# Designing a minibinder for an archaeal DUF1922 domain-containing protein

Target sequence: MAEGRPRLRGYVCTVCGKKVWAMRRPTICPACESVGVFRKTDDYRIACERKECKHNVGGQYCKLKSPGIEGDRCSDFEPRKP

Starting binder sequence: QSFDELLRAVRNGVMRARMIVPVKDNEYEITVVKRFNKKKGSYEYWIIIYHKKDGEYFVPVWSSSMDAINFLIEFYDGLMNQ

In silico complex, binder last:
């Protein structure tokens, strides 16, 4: 299990509709600055350190909703073009 | 605003610091906010990352400046080596 990588759940601002991926419910919406307006969703982003994958963001997570990760392999891995 | 300037601002305890990181396929706006958590009685470091092309936010929160700085270094390195 990757230690130190946040597991990110989706939250939606009930005022402006912005999606925020966070480890816990945000207090303030970063888009509209409303307070206490987030609804927790059942969606999440998978942590992933494989920055060489085109779907990866900064060595932190995968942009795909349901990547085909099994152990240390991923069926959706696609290398970035140099 | 350079990445070194962002790190220096966080090390110096400024309440808010911001940087824009353009990469090939996106633009990331990184805002670090030092915010007092009344329930815990201590400061937290909110790293608010806006994904311009996707229109969504990634918001890890750290309880120490060192953890926030380490995350920023890893994330920036990941973006630069994509």
């Amino acid at each position: 299990m990757a230690e130190g990588r946040p597991r990110l759940r989706g939250y939606v601002c009930t005022v402006c509709g912005k999606k925020v991926w966070a480890m816990r419910r945000p207090t303030i919406c970063p888009a509209c600055e409303s307070v206490g307006v987030f609804r927790k969703t059942d969606d999440y982003r998978i942590a992933c350190e494989r920055k060489e994958c085109k779907h990866n963001v900064g060595g932190q997570y995968c942009k795909l909703k349901s990547p085909g990760i099994e152990g240390d392999r991923c069926s959706d891995f696609e290398p970035r073009k140099p | 605003q350079s990445f070194d300037e962002l790190l220096r601002a966080v090390r110096n305890g400024v309440m808010r610091a911001r940087m824009i990181v353009p990469v090939k396929d996106n633009e990331y706006e990184i805002t670090v906010v030092k915010r007092f958590n009344k329930k815990k009685g201590s400061y937290e470091y909110w790293i608010i990352i806006y994904h311009k092309k996707d229109g969504e936010y990634f918001v890890p929160v750290w309880s120490s400046s060192m953890d926030a700085i380490n995350f920023l270094i890893e994330f920036y390195d990941g973006l630069m080596n994509q």

All structures and binding effects described here are inferred by computation, not observed in experiments.

1. With methionine in place of the binder's Val59 and isoleucine in place of Leu79, the modelled interface improves. Val59, in strand 4, packs against the target's Val20 and forms a backbone hydrogen bond with Trp21. The longer methionine keeps both and reaches Pro26 and Pro30, while residue 79 only grazes the target's Gly58 in either form. The added nonpolar contact may explain the gain, though neither mutation is isolated. This design becomes the running best.

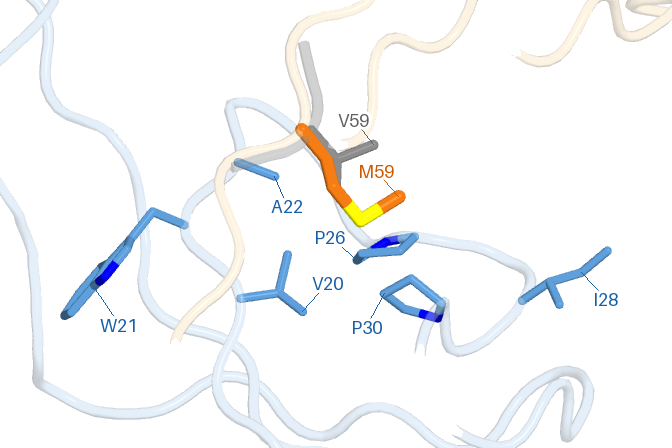
Methionine in place of Val59 near the target's Val20, Trp21, Pro26 and Pro30, with the old side chain gray, the new one orange and target residues blue. These views use one predicted model apiece and draw its polar contacts as dashes; a bond that most other predictions lack is treated as absent in the text.

2. Phenylalanine in place of Pro60 comes out far ahead in the prediction. The proline, also in strand 4, has no stable contact with the target, whereas the aromatic ring settles against the target's Leu8 and Tyr61. Covering that hydrophobic surface probably helps, as may removing a residue poorly suited to strands. Phe60 joins the running best.

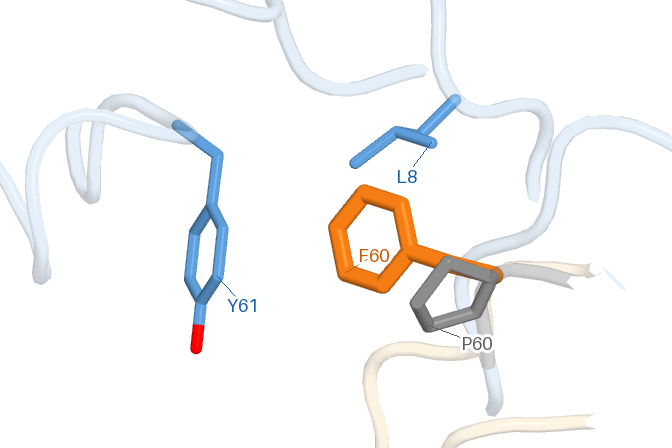
Phenylalanine in place of Pro60, beside the target's Leu8 and Tyr61.

3. The next design has arginine in place of Tyr57 and tyrosine in place of Phe75, and the predicted effect is strongly negative. No reliable binding arrangement emerges. In the running best, Tyr57 lies against the target's Lys18, Val20, Pro30 and Ala31, and Phe75, in helix 2, covers the target's Val57, Gly58, Gln60 and Tyr61. Either mutation could disrupt a well-packed patch, and both are dropped.

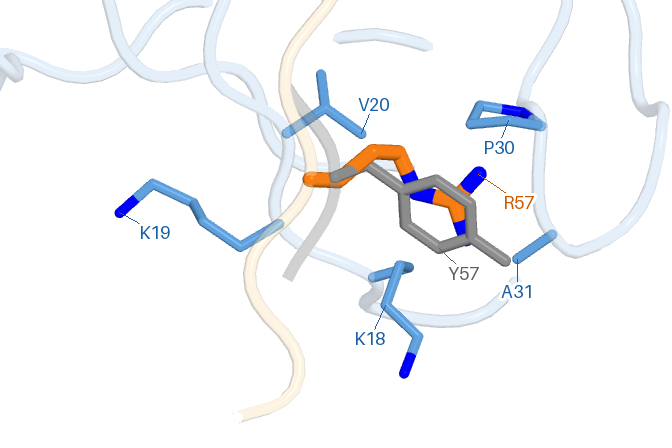
Arginine in place of Tyr57, laid onto the earlier pose near the target's Lys18, Val20, Pro30 and Ala31.

4. Tyrosine in place of Arg35 leaves the prediction essentially unchanged. This strand 2 position trades packing on the target's Ile28 for packing on neighboring Thr27, apparently an even exchange. The running best keeps arginine.

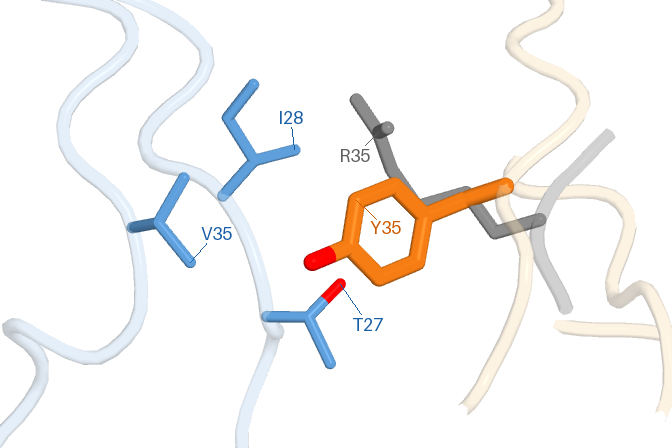
Tyrosine in place of Arg35, near the target's Thr27, Ile28 and Val35.

5. With tyrosine in place of Glu74, the design comes out about level. The glutamate in helix 2 only brushes the target's Gly58 and Gln60, while the ring rests on Gly59. A glycine offers little surface to bury, which may be why this adds nothing evident. The mutation is not kept.

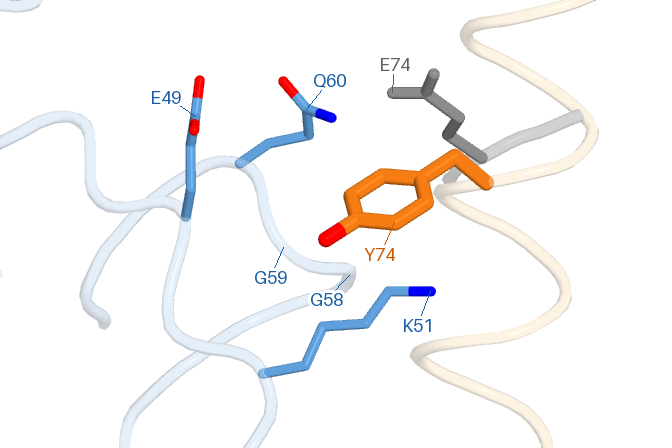
Tyrosine in place of Glu74, near the target's Gly58, Gly59 and Gln60.

6. Given tyrosine in place of Arg35, leucine in place of Glu56 and glutamine in place of Val61, the modelled interface deteriorates. Leu56 packs on the target's Trp21 but gives up the salt bridge to Arg45. Gln61 adds a hydrogen bond to the target's Arg24, while the binder's Trp46 loses its packing there. Since Tyr35 alone was neutral, suspicion falls on the two strand 4 mutations. The running best stands.

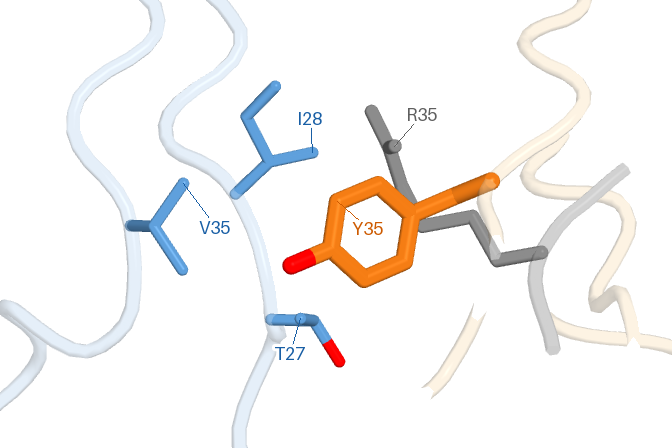
Tyrosine in place of Arg35, shown with the target's Thr27, Ile28 and Val35.

7. The predicted effect of glutamine in place of Phe75 is negative. Glutamine forms hydrogen bonds with the target's Gln60 and the backbone of Gly59, but loses the ring's packing on Val57, Gly58 and Tyr61. The binder's Tyr28 and His51 also lose contact with the target's Val57. Polar groups must shed water to pair up, so the new bonds probably cannot repay the lost packing. Phe75 stays.

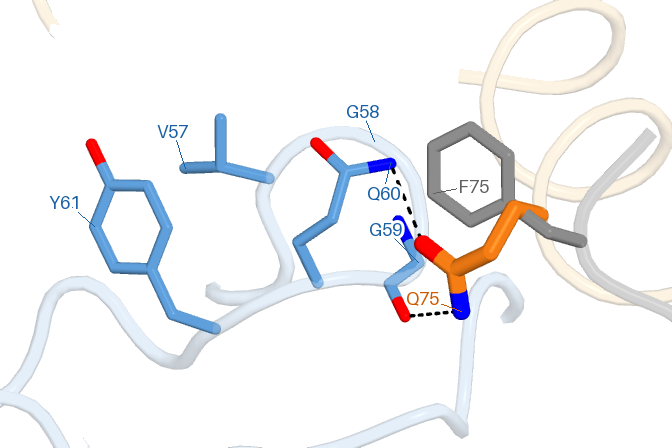
Glutamine in place of Phe75, beside the target's loop from Val57 to Tyr61.

8. A design with glutamate in place of Arg35, arginine in place of Trp62 and leucine in place of Ile79 comes out ahead in the prediction. Glu35 exchanges packing on the target's Ile28 for a hydrogen bond to Thr27, and negative charge may suit a loop carrying Arg24 and Arg25. Leu79 rests more fully on the target's Gly58, while residue 62 makes no lasting contact before or after. The credit cannot be divided, and all three enter the running best.

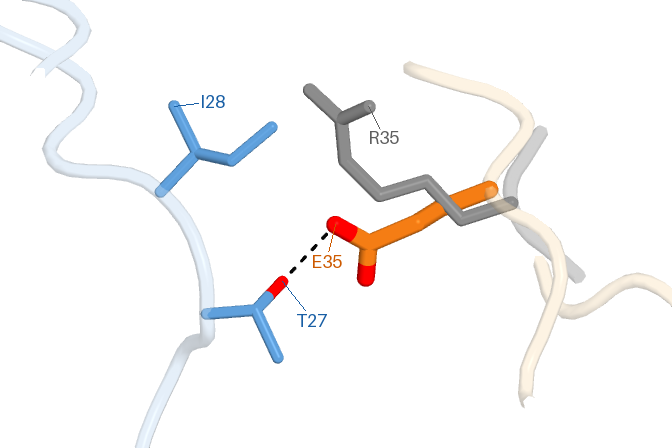
Glutamate in place of Arg35, near the target's Thr27 and Ile28.

9. With arginine in place of Glu35, valine in place of Met59 and tryptophan in place of Phe60, the design falls behind in the prediction. The two reversions surrender the hydrogen bond to the target's Thr27 and residue 59's reach to Pro26 and Pro30. Trp60 keeps the target's Leu8 and Tyr61 and adds Gln60, but the binder's Trp46 and Val61 lose their packing on Arg24. The larger ring cannot be judged separately, and none of these mutations is retained.

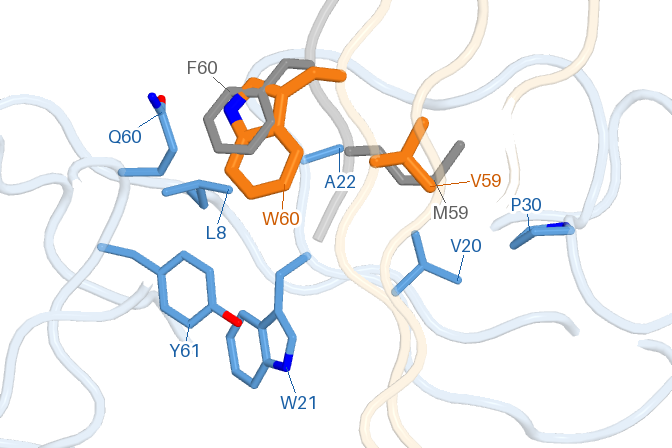
Valine in place of Met59 and tryptophan in place of Phe60, with the target's Leu8, Val20, Pro30, Gln60 and Tyr61.

10. Leucine in place of Ile48, asparagine in place of Glu74 and valine in place of Leu79 have no clear predicted effect. Leu48, in strand 3, still packs on the target's Pro30, Asn74 remains marginal, and residue 79 shifts from the target's Gly58 to Val57. The binder's Glu56 loses its salt bridge to Arg45 but gains packing on Lys19 and Trp21, so that bridge appears dispensable here. The running best is unchanged.

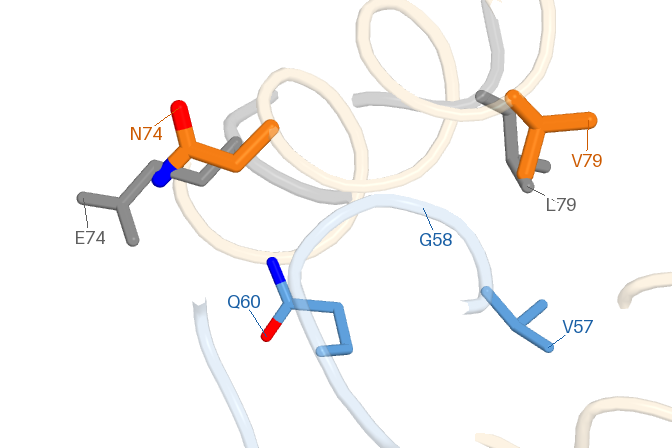
Valine in place of Leu79 and asparagine in place of Glu74, near the target's Val57, Gly58 and Gln60.

11. With aspartate in place of Asn26 and tyrosine in place of Gly55, the modelled interface deteriorates sharply, leaving no dependable placement of the binder. Asn26, in strand 2, only skims the target's Lys63, and Gly55, in strand 4, only skims Lys18. Such faint contacts do not explain the result, although a bulky ring might crowd the space around a glycine. The pair is discarded.

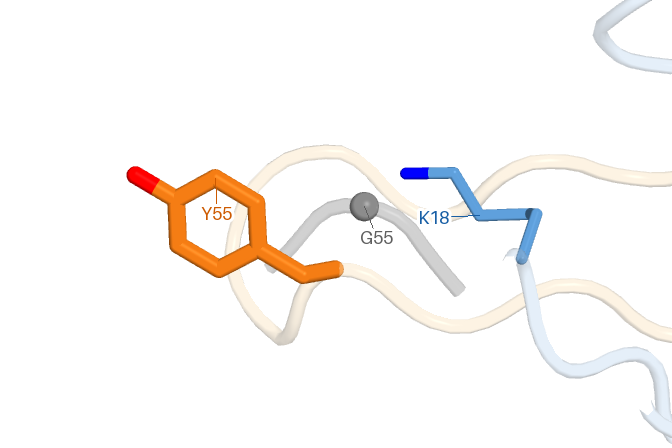
Tyrosine in place of Gly55, laid onto the earlier pose near the target's Lys18.

12. Tyrosine in place of Phe60 comes out far behind in the prediction, with no convincing complex. The only addition is a hydroxyl on the ring that packs against the target's Leu8 and Tyr61. That polar tip may lack room or a hydrogen-bonding partner. Phe60 remains.

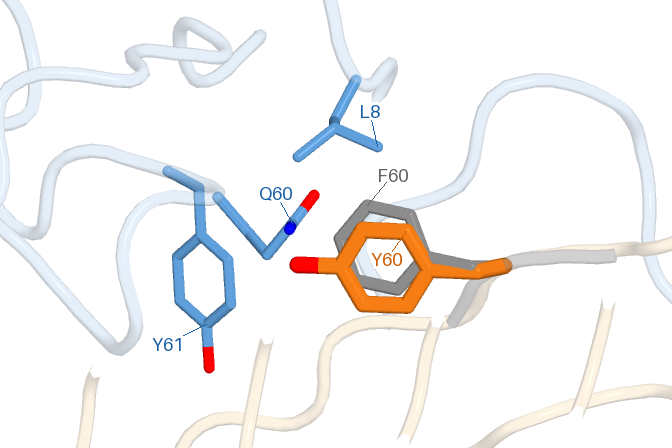
Tyrosine in place of Phe60, laid onto the earlier pose beside the target's Leu8, Gln60 and Tyr61.

13. For tyrosine in place of Phe60 together with arginine in place of Leu79, the predicted effect is strongly negative. Again the binder finds no trustworthy position. Tyr60 alone does as much, so little is learned about putting a charge where Leu79 meets the target's Gly58. Neither mutation is kept.

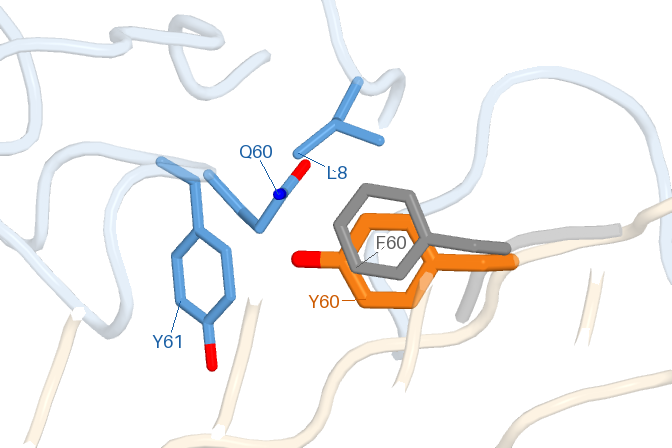
Tyrosine in place of Phe60 in this design, laid onto the earlier pose near the target's Leu8, Gln60 and Tyr61.

14. With aspartate in place of both Asn26 and His51, the modelled interface improves. Asp26 forms a salt bridge with the target's Lys63. His51, in strand 3, packed on the target's Val57, Tyr61 and Lys63 and hydrogen-bonded to Tyr61, whereas Asp51 scarcely reaches Tyr61. Negative charge near the lysine may outweigh those losses, and the binder's Phe60 also gains contact with Gln60. Both mutations join the running best. That Asp26 is tolerated here points toward Tyr55 as the trouble in design 11.

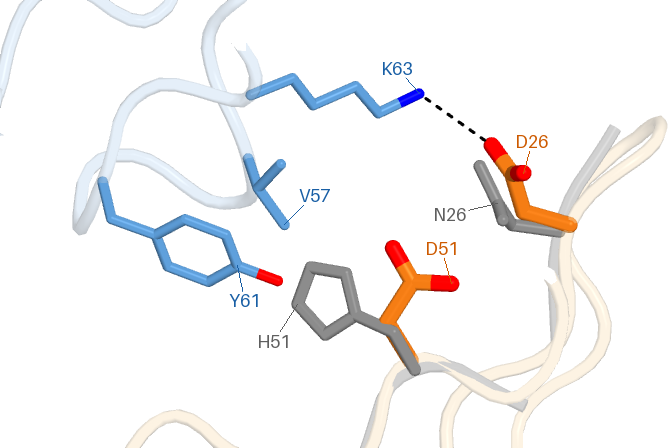
Aspartate in place of His51 and of Asn26, near the target's Val57, Tyr61 and Lys63.

15. Asparagine in place of Asp26 and valine in place of Met59 leave the design about level in the prediction. The salt bridge to the target's Lys63 disappears, and Val59 exchanges Pro26 and Pro30 for Ala22 while keeping Val20 and the backbone bond to Trp21. Neither the bridge nor methionine's reach therefore seems essential in this setting, which hints that Asp51 contributed to the previous gain. The running best holds.

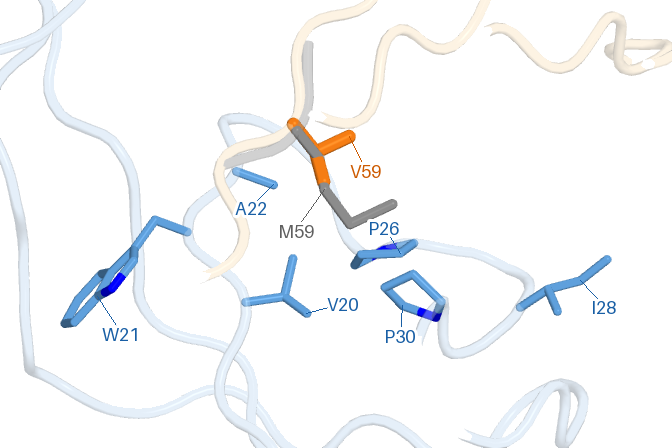
Valine in place of Met59, near the target's Val20, Trp21, Ala22, Pro26 and Pro30.

16. The predicted effect of glutamate in place of Gly55 and tyrosine in place of Met59 is neutral. Glu55 only grazes the target's Lys18, but shows that this position need not be glycine. Tyr59 keeps methionine's contacts, adding packing on the target's Ala22 and a hydrogen bond to the Ile28 backbone. Meanwhile the binder's Ile48 loses Pro30 and Tyr57 loses Ala31, perhaps cancelling the benefit. Neither mutation is carried forward.

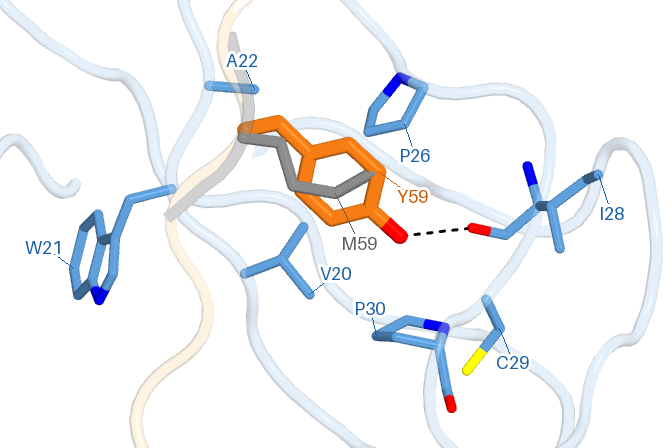
Tyrosine in place of Met59, among the target's Val20, Ala22, Pro26, Ile28 and Pro30.

17. With methionine in place of Phe58, the modelled interface deteriorates. Both side chains reach from strand 4 to the target's Leu8, Trp21, Arg45 and Tyr61, though the binder's Phe60 now loses contact with Gln60. A rigid, flat ring probably fits this partly aromatic site better than a flexible chain does. Phe58 is retained.

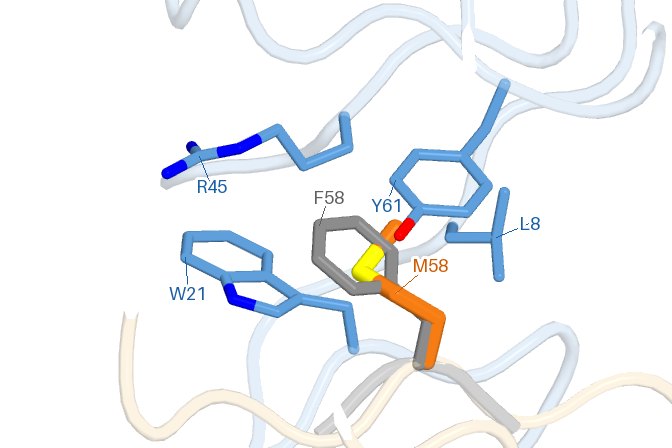
Methionine in place of Phe58, among the target's Leu8, Trp21, Arg45 and Tyr61.

The best overall is design 14, which comes out far ahead of the starting binder in the prediction and has a confidently modelled interface. It carries Asp26, Glu35, Asp51, Met59, Phe60 and Arg62.

Final binder sequence: QSFDELLRAVRNGVMRARMIVPVKDDEYEITVVKEFNKKKGSYEYWIIIYDKKDGEYFMFVRSSSMDAINFLIEFYDGLMNQ

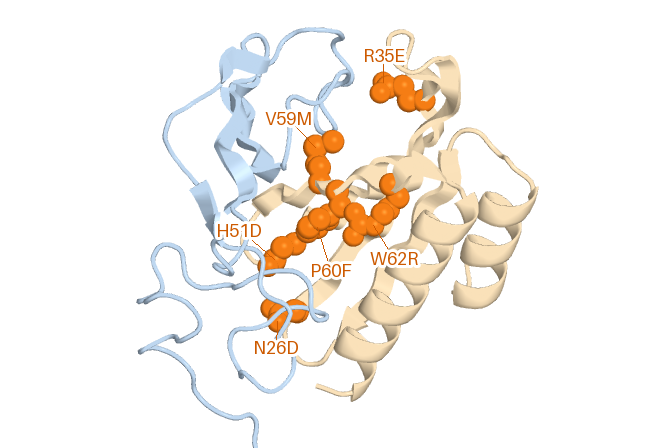
The final complex, with the target pale blue, the binder pale orange and side chains that differ from the start as orange spheres.

The predictions favor an interface built on the binder's strand 4, with residues 57 and 59 hydrogen-bonded to the backbone of the target's Trp21. They favor phenylalanine at binder positions 58 and 60, against the target's Leu8 and Tyr61, and at 75, over the loop from Val57 to Gln60. Tyr57 appears worth keeping against the target's Val20 and Pro30, although it was never changed alone. Position 59 seems to accept valine, methionine or tyrosine, and position 74 is also permissive.

Around this core, the predictions lean toward acidic residues at binder positions 26, 35 and 51, near the target's Lys63 and Thr27, though each arrived with other mutations. They disfavor tyrosine or proline at 60, methionine at 58, glutamine at 75 and, less certainly, tyrosine at 55. Above all, they favor preserving close aromatic packing over trading it for extra polar groups.